# Fitting an antibody Fv to a Campylobacter YolD-like protein

How can one binding surface accommodate both charged and oily groups? This site on a YolD-like protein from Campylobacter sets glutamates beside a tyrosine and a leucine on a helical face, with a lysine-bearing loop nearby. Covering nonpolar atoms is generally favorable, but taking water away from a charge carries a cost.

Target sequence: MKNDRAKIFSSFNPLSTLSKALREQERQASQKLEIDEAKAYENLEILSTLKPGDNISLTYHDGFDCIHLSGLTTQINLKLQKINIAKTEINFNDIYDITKNS

Starting Fv sequences: VH: QVQLLQGGAGLLKPSETLSLTCAVYGGSLRNLVISWIRQPPGKGLEWIGEIKHDGSTNYNPSLESRISISVDTSKNQVFLRVRFVTAADTAVYFCSGALGRSGRLHILTIWGQGTMVTVSS VL: DIVMTQSPLSLPVTPGEPASISCRSSQSLGAEYTPGRLVWYLQKPGQAPHLLIYLALLRHSGVPGRFSGSGSGTDFTLKISRVEVEDVGVYYCMQTLQLPLTFGQGTKLEIK

The two are predicted to dock like this:
Amino acid sequence: MKNDRAKIFSSFNPLSTLSKALREQERQASQKLEIDEAKAYENLEILSTLKPGDNISLTYHDGFDCIHLSGLTTQINLKLQKINIAKTEINFNDIYDITKNS
Amino acid sequence: QVQLLQGGAGLLKPSETLSLTCAVYGGSLRNLVISWIRQPPGKGLEWIGEIKHDGSTNYNPSLESRISISVDTSKNQVFLRVRFVTAADTAVYFCSGALGRSGRLHILTIWGQGTMVTVSS
Amino acid sequence: DIVMTQSPLSLPVTPGEPASISCRSSQSLGAEYTPGRLVWYLQKPGQAPHLLIYLALLRHSGVPGRFSGSGSGTDFTLKISRVEVEDVGVYYCMQTLQLPLTFGQGTKLEIK
């Protein structure tokens, strides 16, 4: 009988794997900061003025982390809401901040 | 969720001053540029003017001499006054908000419910 | 002032059929790399207008995918791929290039 309770305690280790997976999923959801709608429109004011060759700096979420990137715009697609800086393609919805470098 | 709620007088006599209120709920006036738009019964929309939270305004030149738009940031409210009204000022009046501190794109995303104003002939 | 001209002014449609509304401006609202500074609104009966499309092309959050905007320069189009009964109302284009902001006359969409 007491050996059965020891087995019950060791079975919590498999449940800790499930608890860790749930915490990881929650962490992923909370890692991406919410982009305030007013800020999104302020970013769009800048994005709508861009053309290939403009020098910009931006911060965005790449699916895992907040990335700071500077460089020349190579392509802007307003219909698809995407911007390219060199080989990096960024969705407008993932942009936290953007400025033109002058 | 940001909402705009309107208040003010609905029935006026000619030559009186129209006074309307637009209150911002669920957000800060600092993140909005507020416009006033009117619509005479059965007709289209006319932009009257706009105000930023710092009190700066732009008015439709067709109405500029009679319009005053003001803001009270402590109350999170915007006000419209139209002096010397006539029957031609009979309309539903809307306040509307463009998101962003500058509002340069003028995308009027948030709309109040409208206030019917009737100027008796 | 920039004059905005809509056509048609009245648009009876059968549910499930496509609809198309034209908006023309008296001057260009954008160039090759700049978006058209044009917004589309729907005003349902008894309601304030609500945003459908901005910068000529972009759907506002929550707007059904059957709505699309297109056009550039002086000619712009709102399309509804399959009209639903809830789409009835008056559609307005508005230019956002310069003040005063100006609207088209409206297009009344009705179910026939």

All structures and binding effects here are computed, not measured. Binder residues carry H: or L: for the heavy or light chain, and target residues have no prefix. Numbering is sequential along each chain. Each candidate is made from, and compared with, the working design, meaning the best so far.

## H:G103D and L:P35I

With H:G103D and L:P35I, predicted binding drops sharply. H:G103 grazes E45, and L:P35 rests against S48 and L78. The candidate has no reliable pose, so repulsion between the aspartate and E45, or a reshaped light-chain loop, can only be conjectured.

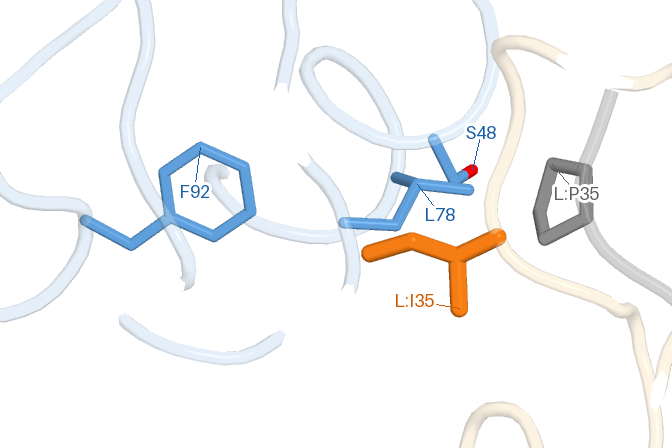
L:P35I near S48, L78 and F92, with the old side chain gray, the new one orange and target residues blue. In every panel, a dashed line is a polar contact in that particular model; only those that persist from model to model count as bonds in the text.

## H:L99R and L:Y54P

The binder receives H:L99R and L:Y54P, and the predicted outcome is a steep decline in binding. H:L99 lies against E37, A38 and Y41, while framework residue L:Y54 covers L44. No dependable pose remains. Arginine may fit the leucine's niche poorly, and proline may distort the framework.

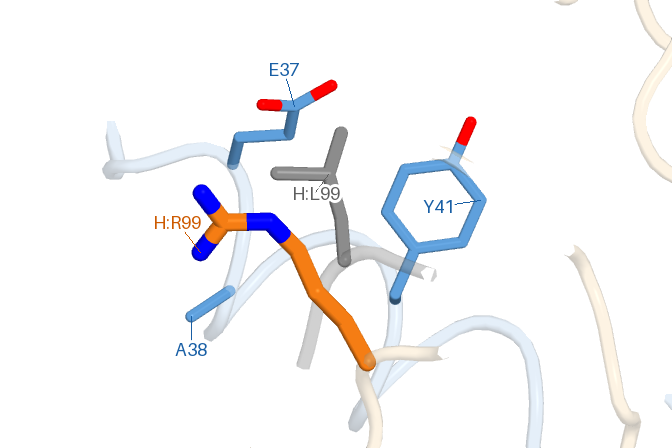
H:L99R with target E37, A38 and Y41.

## H:T109V and L:Y54K

Carrying H:T109V and L:Y54K, the modelled complex appears more stable than the working design. Threonine only brushes E37 and Y41, whereas valine, with a methyl in place of the hydroxyl, packs against Y41. L:K54 trades the tyrosine's L44 contact for a hydrogen bond to Y41.

Elsewhere, L:L58 reaches L44 and L78, and H:R104 exchanges a backbone hydrogen bond to E45 for a salt bridge. Fuller engagement of Y41 may explain the gain. Both replacements are kept.

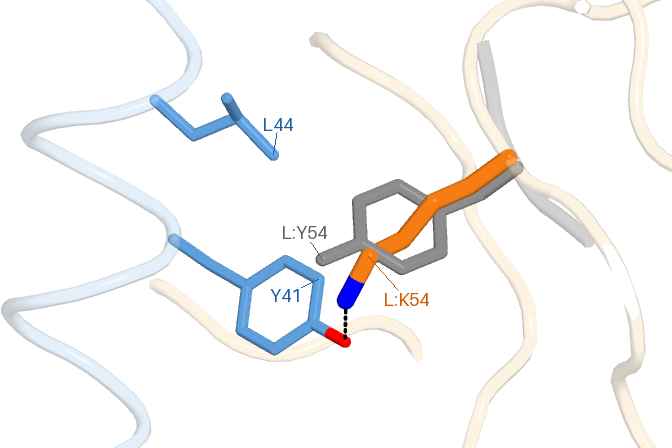
L:Y54K with target Y41 and L44.

## H:G100L and H:V109F

If the binder takes H:G100L and H:V109F, it is expected to bind far less strongly. H:G100 skims A38 and E42, and H:V109 already meets Y41. Larger side chains may crowd the helix, though there is no trustworthy pose to confirm this.

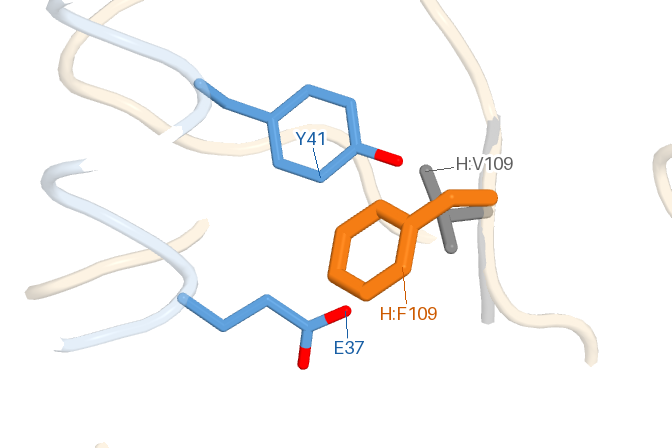
H:V109F laid onto the earlier design's pose, with target E37 and Y41.

## H:L99F and H:R101K

The change to H:L99F and H:R101K tightens the predicted hold. The leucine now touches E37 and Y41, and phenylalanine adds A38, suggesting that a broad ring covers this patch better. H:K101 preserves the backbone hydrogen bond to E42 but loses arginine's salt bridge, and H:S102 loses its hydrogen bond to E45. Both replacements enter the working design.

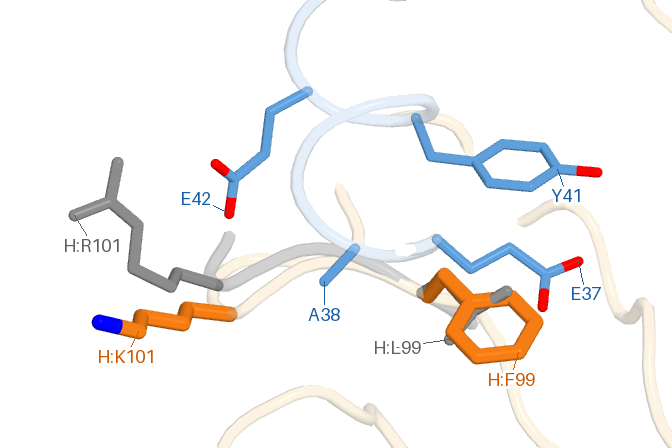
H:L99F and H:R101K with target E37, A38, Y41 and E42.

## L:L55F and L:L57F

With L:L55F and L:L57F, computed binding falls steeply. L:F55 keeps L44 and adds S48, while L:F57 keeps K79 and adds L78. However, L:L58 leaves L44 and L78, and L:G69 loses a backbone hydrogen bond to K79. The rings seem to gain contact at their neighbors' expense.

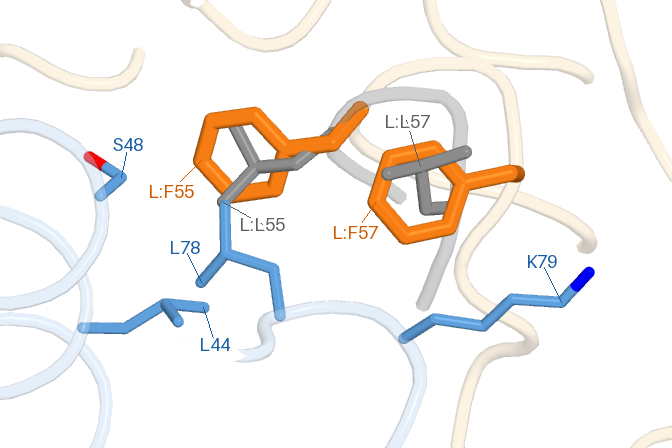
L:L55F and L:L57F with target L44, S48, L78 and K79.

## L:P35N and L:L55S

Introducing L:P35N and L:L55S brings a large decline in predicted binding. The proline sits against S48 and L78, and the leucine against L44. No clear placement emerges for the candidate, perhaps because small polar groups are poor partners for the target's leucines.

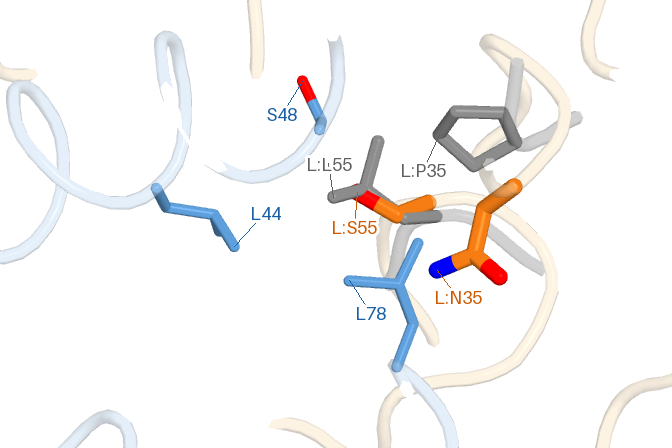
L:P35N and L:L55S with target L44, S48 and L78.

## H:F99L and H:H106G

Carrying H:F99L and H:H106G, the modelled complex appears less stable. Leucine retains E37 and Y41 but gives up A38, although H:S102 regains its hydrogen bond to E45. Neither residue at H:106 makes steady contact. Losing the phenylalanine ring may be responsible, but glycine could also loosen the loop.

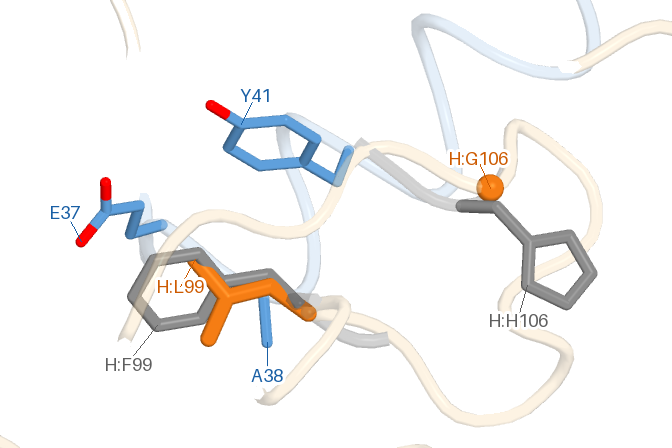
H:F99L and H:H106G with target E37, A38 and Y41.

## H:L105I and H:I107F

Given H:L105I and H:I107F, the binder is expected to bind less strongly. H:I105 keeps E45 but moves from L44 to Y41 and E42, while H:F107 stays on Y41. L:R37 and L:L55 gain contact with S48. This apparently fails to offset losing the H:R104 salt bridge to E45 and the L:K54 hydrogen bond to Y41.

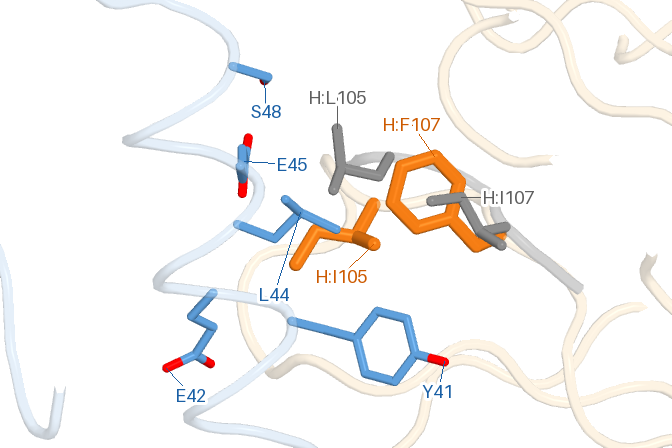
H:L105I and H:I107F with target Y41, E42, L44, E45 and S48.

## H:G100Y and H:L105I

The change to H:G100Y and H:L105I makes the predicted hold much looser. Despite its size, the tyrosine merely grazes A38, and isoleucine again leaves L44. H:R104 swaps its packing and salt bridge with E45 for a backbone hydrogen bond. New contacts from H:K101 to A38 and L:R37 to S48 seem insufficient compensation.

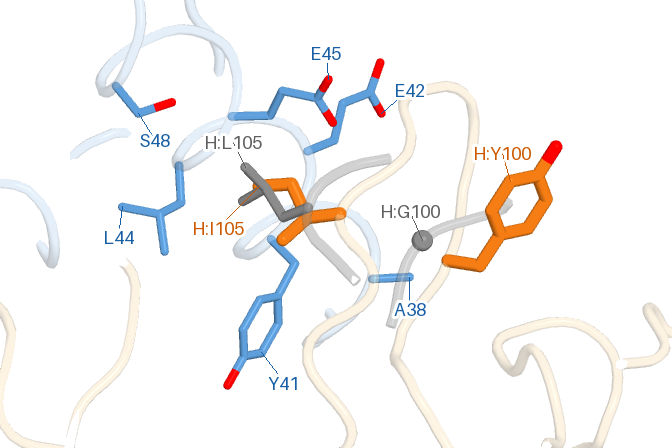
H:L105I and H:G100Y with target A38, Y41, E42, L44, E45 and S48.

## H:F99Y and L:P35G

With H:F99Y and L:P35G, predicted binding holds about steady. Tyrosine covers E37, A38 and Y41 as phenylalanine does. Glycine surrenders most of proline's packing on S48 and L78, but L:R37 and L:L55 engage S48, possibly compensating. The working design is unchanged.

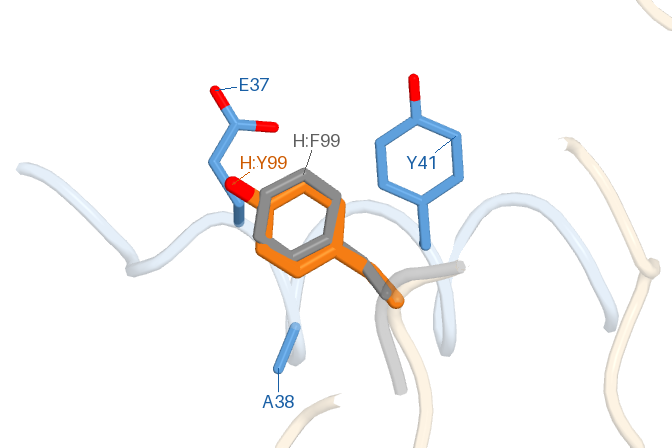
H:F99Y with target E37, A38 and Y41.

## H:N31M and L:L58F

The binder receives H:N31M and L:L58F, and computed binding declines greatly. Methionine touches A38 just as asparagine does. L:F58 retains L44, L78 and Q81 and adds F92. These contacts do not explain the loss.

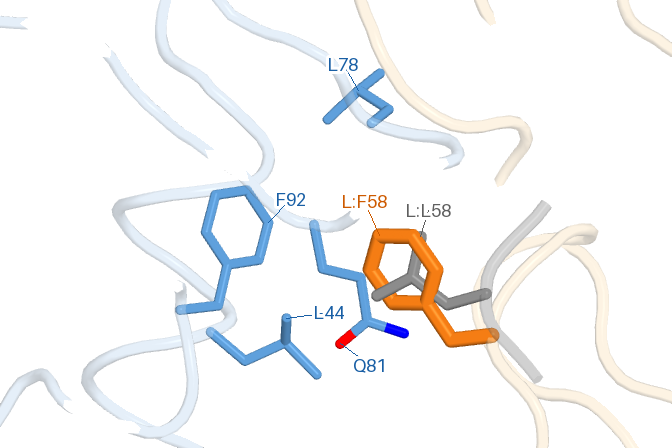
L:L58F with target L44, L78, Q81 and F92.

## H:F99D and H:R104N

Carrying H:F99D and H:R104N, the modelled complex appears far less stable. The pose is different: ring packing on E37, A38 and Y41 gives way to an aspartate near the like-charged D36. H:N104 loses arginine's packing and salt bridge with E45. Both replacements make the loop more negative, which probably suits this acidic stretch poorly.

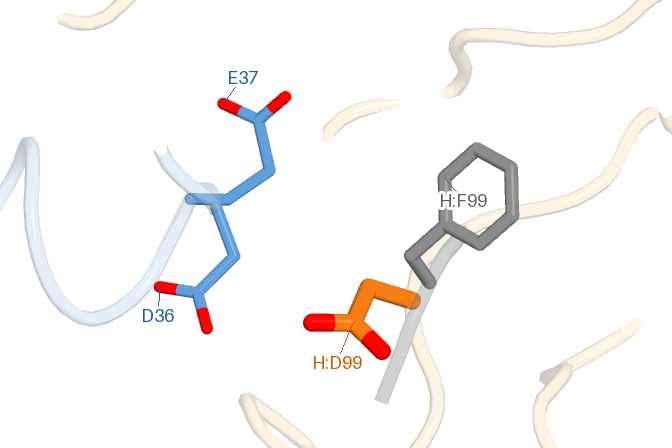
H:F99D with target D36 and E37, the old binder laid onto the new pose.

## H:H106R and H:V109T

If the binder takes H:H106R and H:V109T, it is expected to bind about as strongly. H:106 still has no steady partner. Threonine preserves valine's packing on Y41 and adds a hydrogen bond to it, suggesting that either small branched residue fits here. Neither replacement is kept.

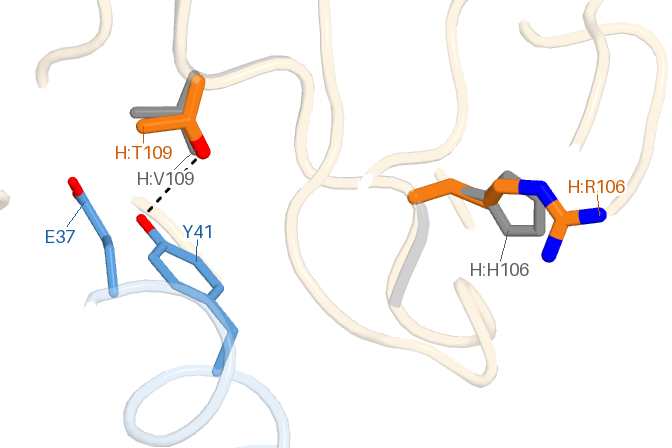
H:V109T and H:H106R with target E37 and Y41.

## L:K54Y and L:L57E

The change to L:K54Y and L:L57E gives a tighter predicted hold. The restored tyrosine packs against Y41 and L44, replacing lysine's hydrogen bond to Y41. L:E57 drops leucine's contact with K79 and forms no steady salt bridge.

The pose shifts, giving H:K101 and H:S102 backbone hydrogen bonds to E45 and moving H:N31 from A38 to E42. H:F99 leaves E37, and H:R104 loses its salt bridge to E45. The new seating may explain the gain, which cannot be assigned to either replacement alone. Both are kept.

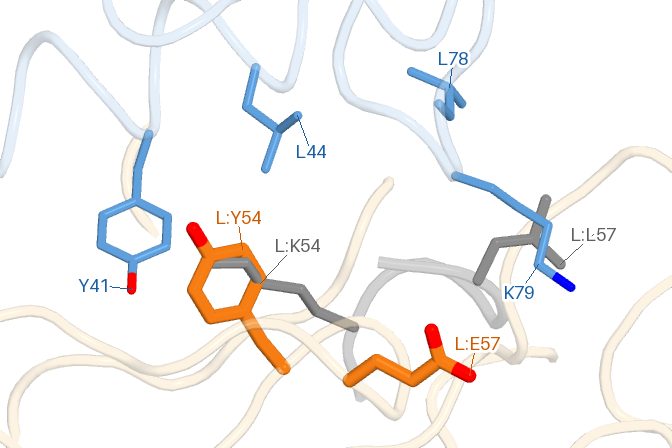
L:K54Y and L:L57E with target Y41, L44, L78 and K79.

## H:T57S and L:G30S

With H:T57S and L:G30S, computed binding stays about level. Neither position steadily contacts the target before or after, and the loss of L:P35 packing on K79 seems to matter little. The working design stands.

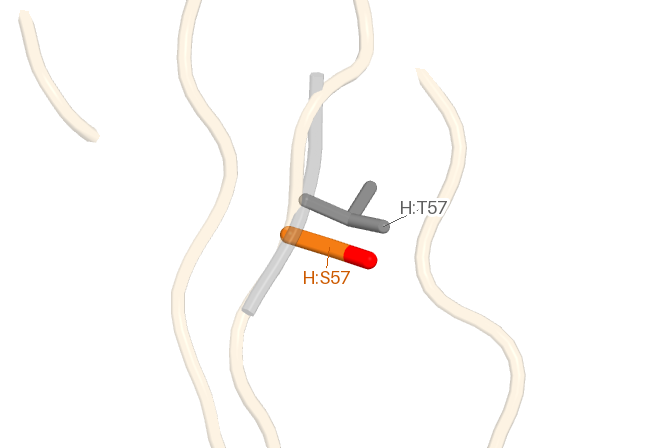
H:T57S, with no target residue close enough to draw.

## H:F99Y and L:A31S

Introducing H:F99Y and L:A31S leaves predicted binding essentially unchanged. Tyrosine retains A38 and Y41 and adds packing and a hydrogen bond with E37. Serine brushes K79, where alanine has no steady contact. H:V109 reaches E37, while H:N31 leaves E42. The new bond may only repay the cost of displacing water. Neither replacement is kept.

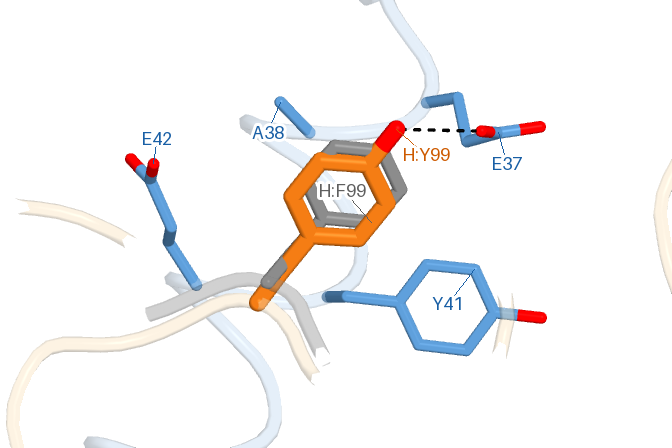
H:F99Y with target E37, A38, Y41 and E42.

## H:L99F, H:R101K, H:T109V and L:L57E together

The best design overall carries these four replacements, with L:Y54 back as it began. It is predicted to bind far better than the starting Fv, through a confidently modelled interface.

Final sequences: VH: QVQLLQGGAGLLKPSETLSLTCAVYGGSLRNLVISWIRQPPGKGLEWIGEIKHDGSTNYNPSLESRISISVDTSKNQVFLRVRFVTAADTAVYFCSGAFGKSGRLHILVIWGQGTMVTVSS VL: DIVMTQSPLSLPVTPGEPASISCRSSQSLGAEYTPGRLVWYLQKPGQAPHLLIYLAELRHSGVPGRFSGSGSGTDFTLKISRVEVEDVGVYYCMQTLQLPLTFGQGTKLEIK

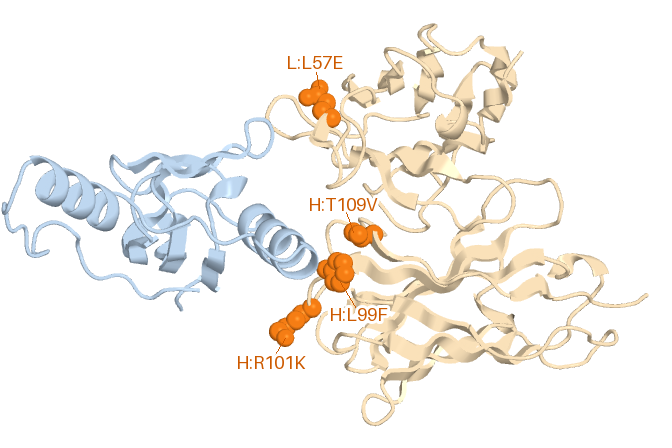
The final complex, with the target pale blue, the binder pale orange and side chains that differ from the start as orange spheres.

## What this target wants from a binder

The predictions favor nonpolar cover for A38, Y41 and L44. That means phenylalanine or tyrosine at H:99, leucine at H:105, isoleucine at H:107 and a small branched residue at H:109. Tyrosine at L:54, accompanied by L:E57, spans Y41 and L44, although lysine there also features in an improvement.

Around this core, they favor hydrogen bonding. The CDR-H3 backbone from H:K101 through H:R104 holds E45, while L:H60 and L:S61 engage E37. Toward the edge, L:P35 meets L78 and K79, and L:L58 meets Q81.

They disfavor candidates with charge at H:99, bulk at H:100, aspartate at H:103, isoleucine at H:105, isoleucine or asparagine at L:35, proline at L:54, or phenylalanines in CDR-L2. Because replacements come in pairs, each of these preferences remains an inference.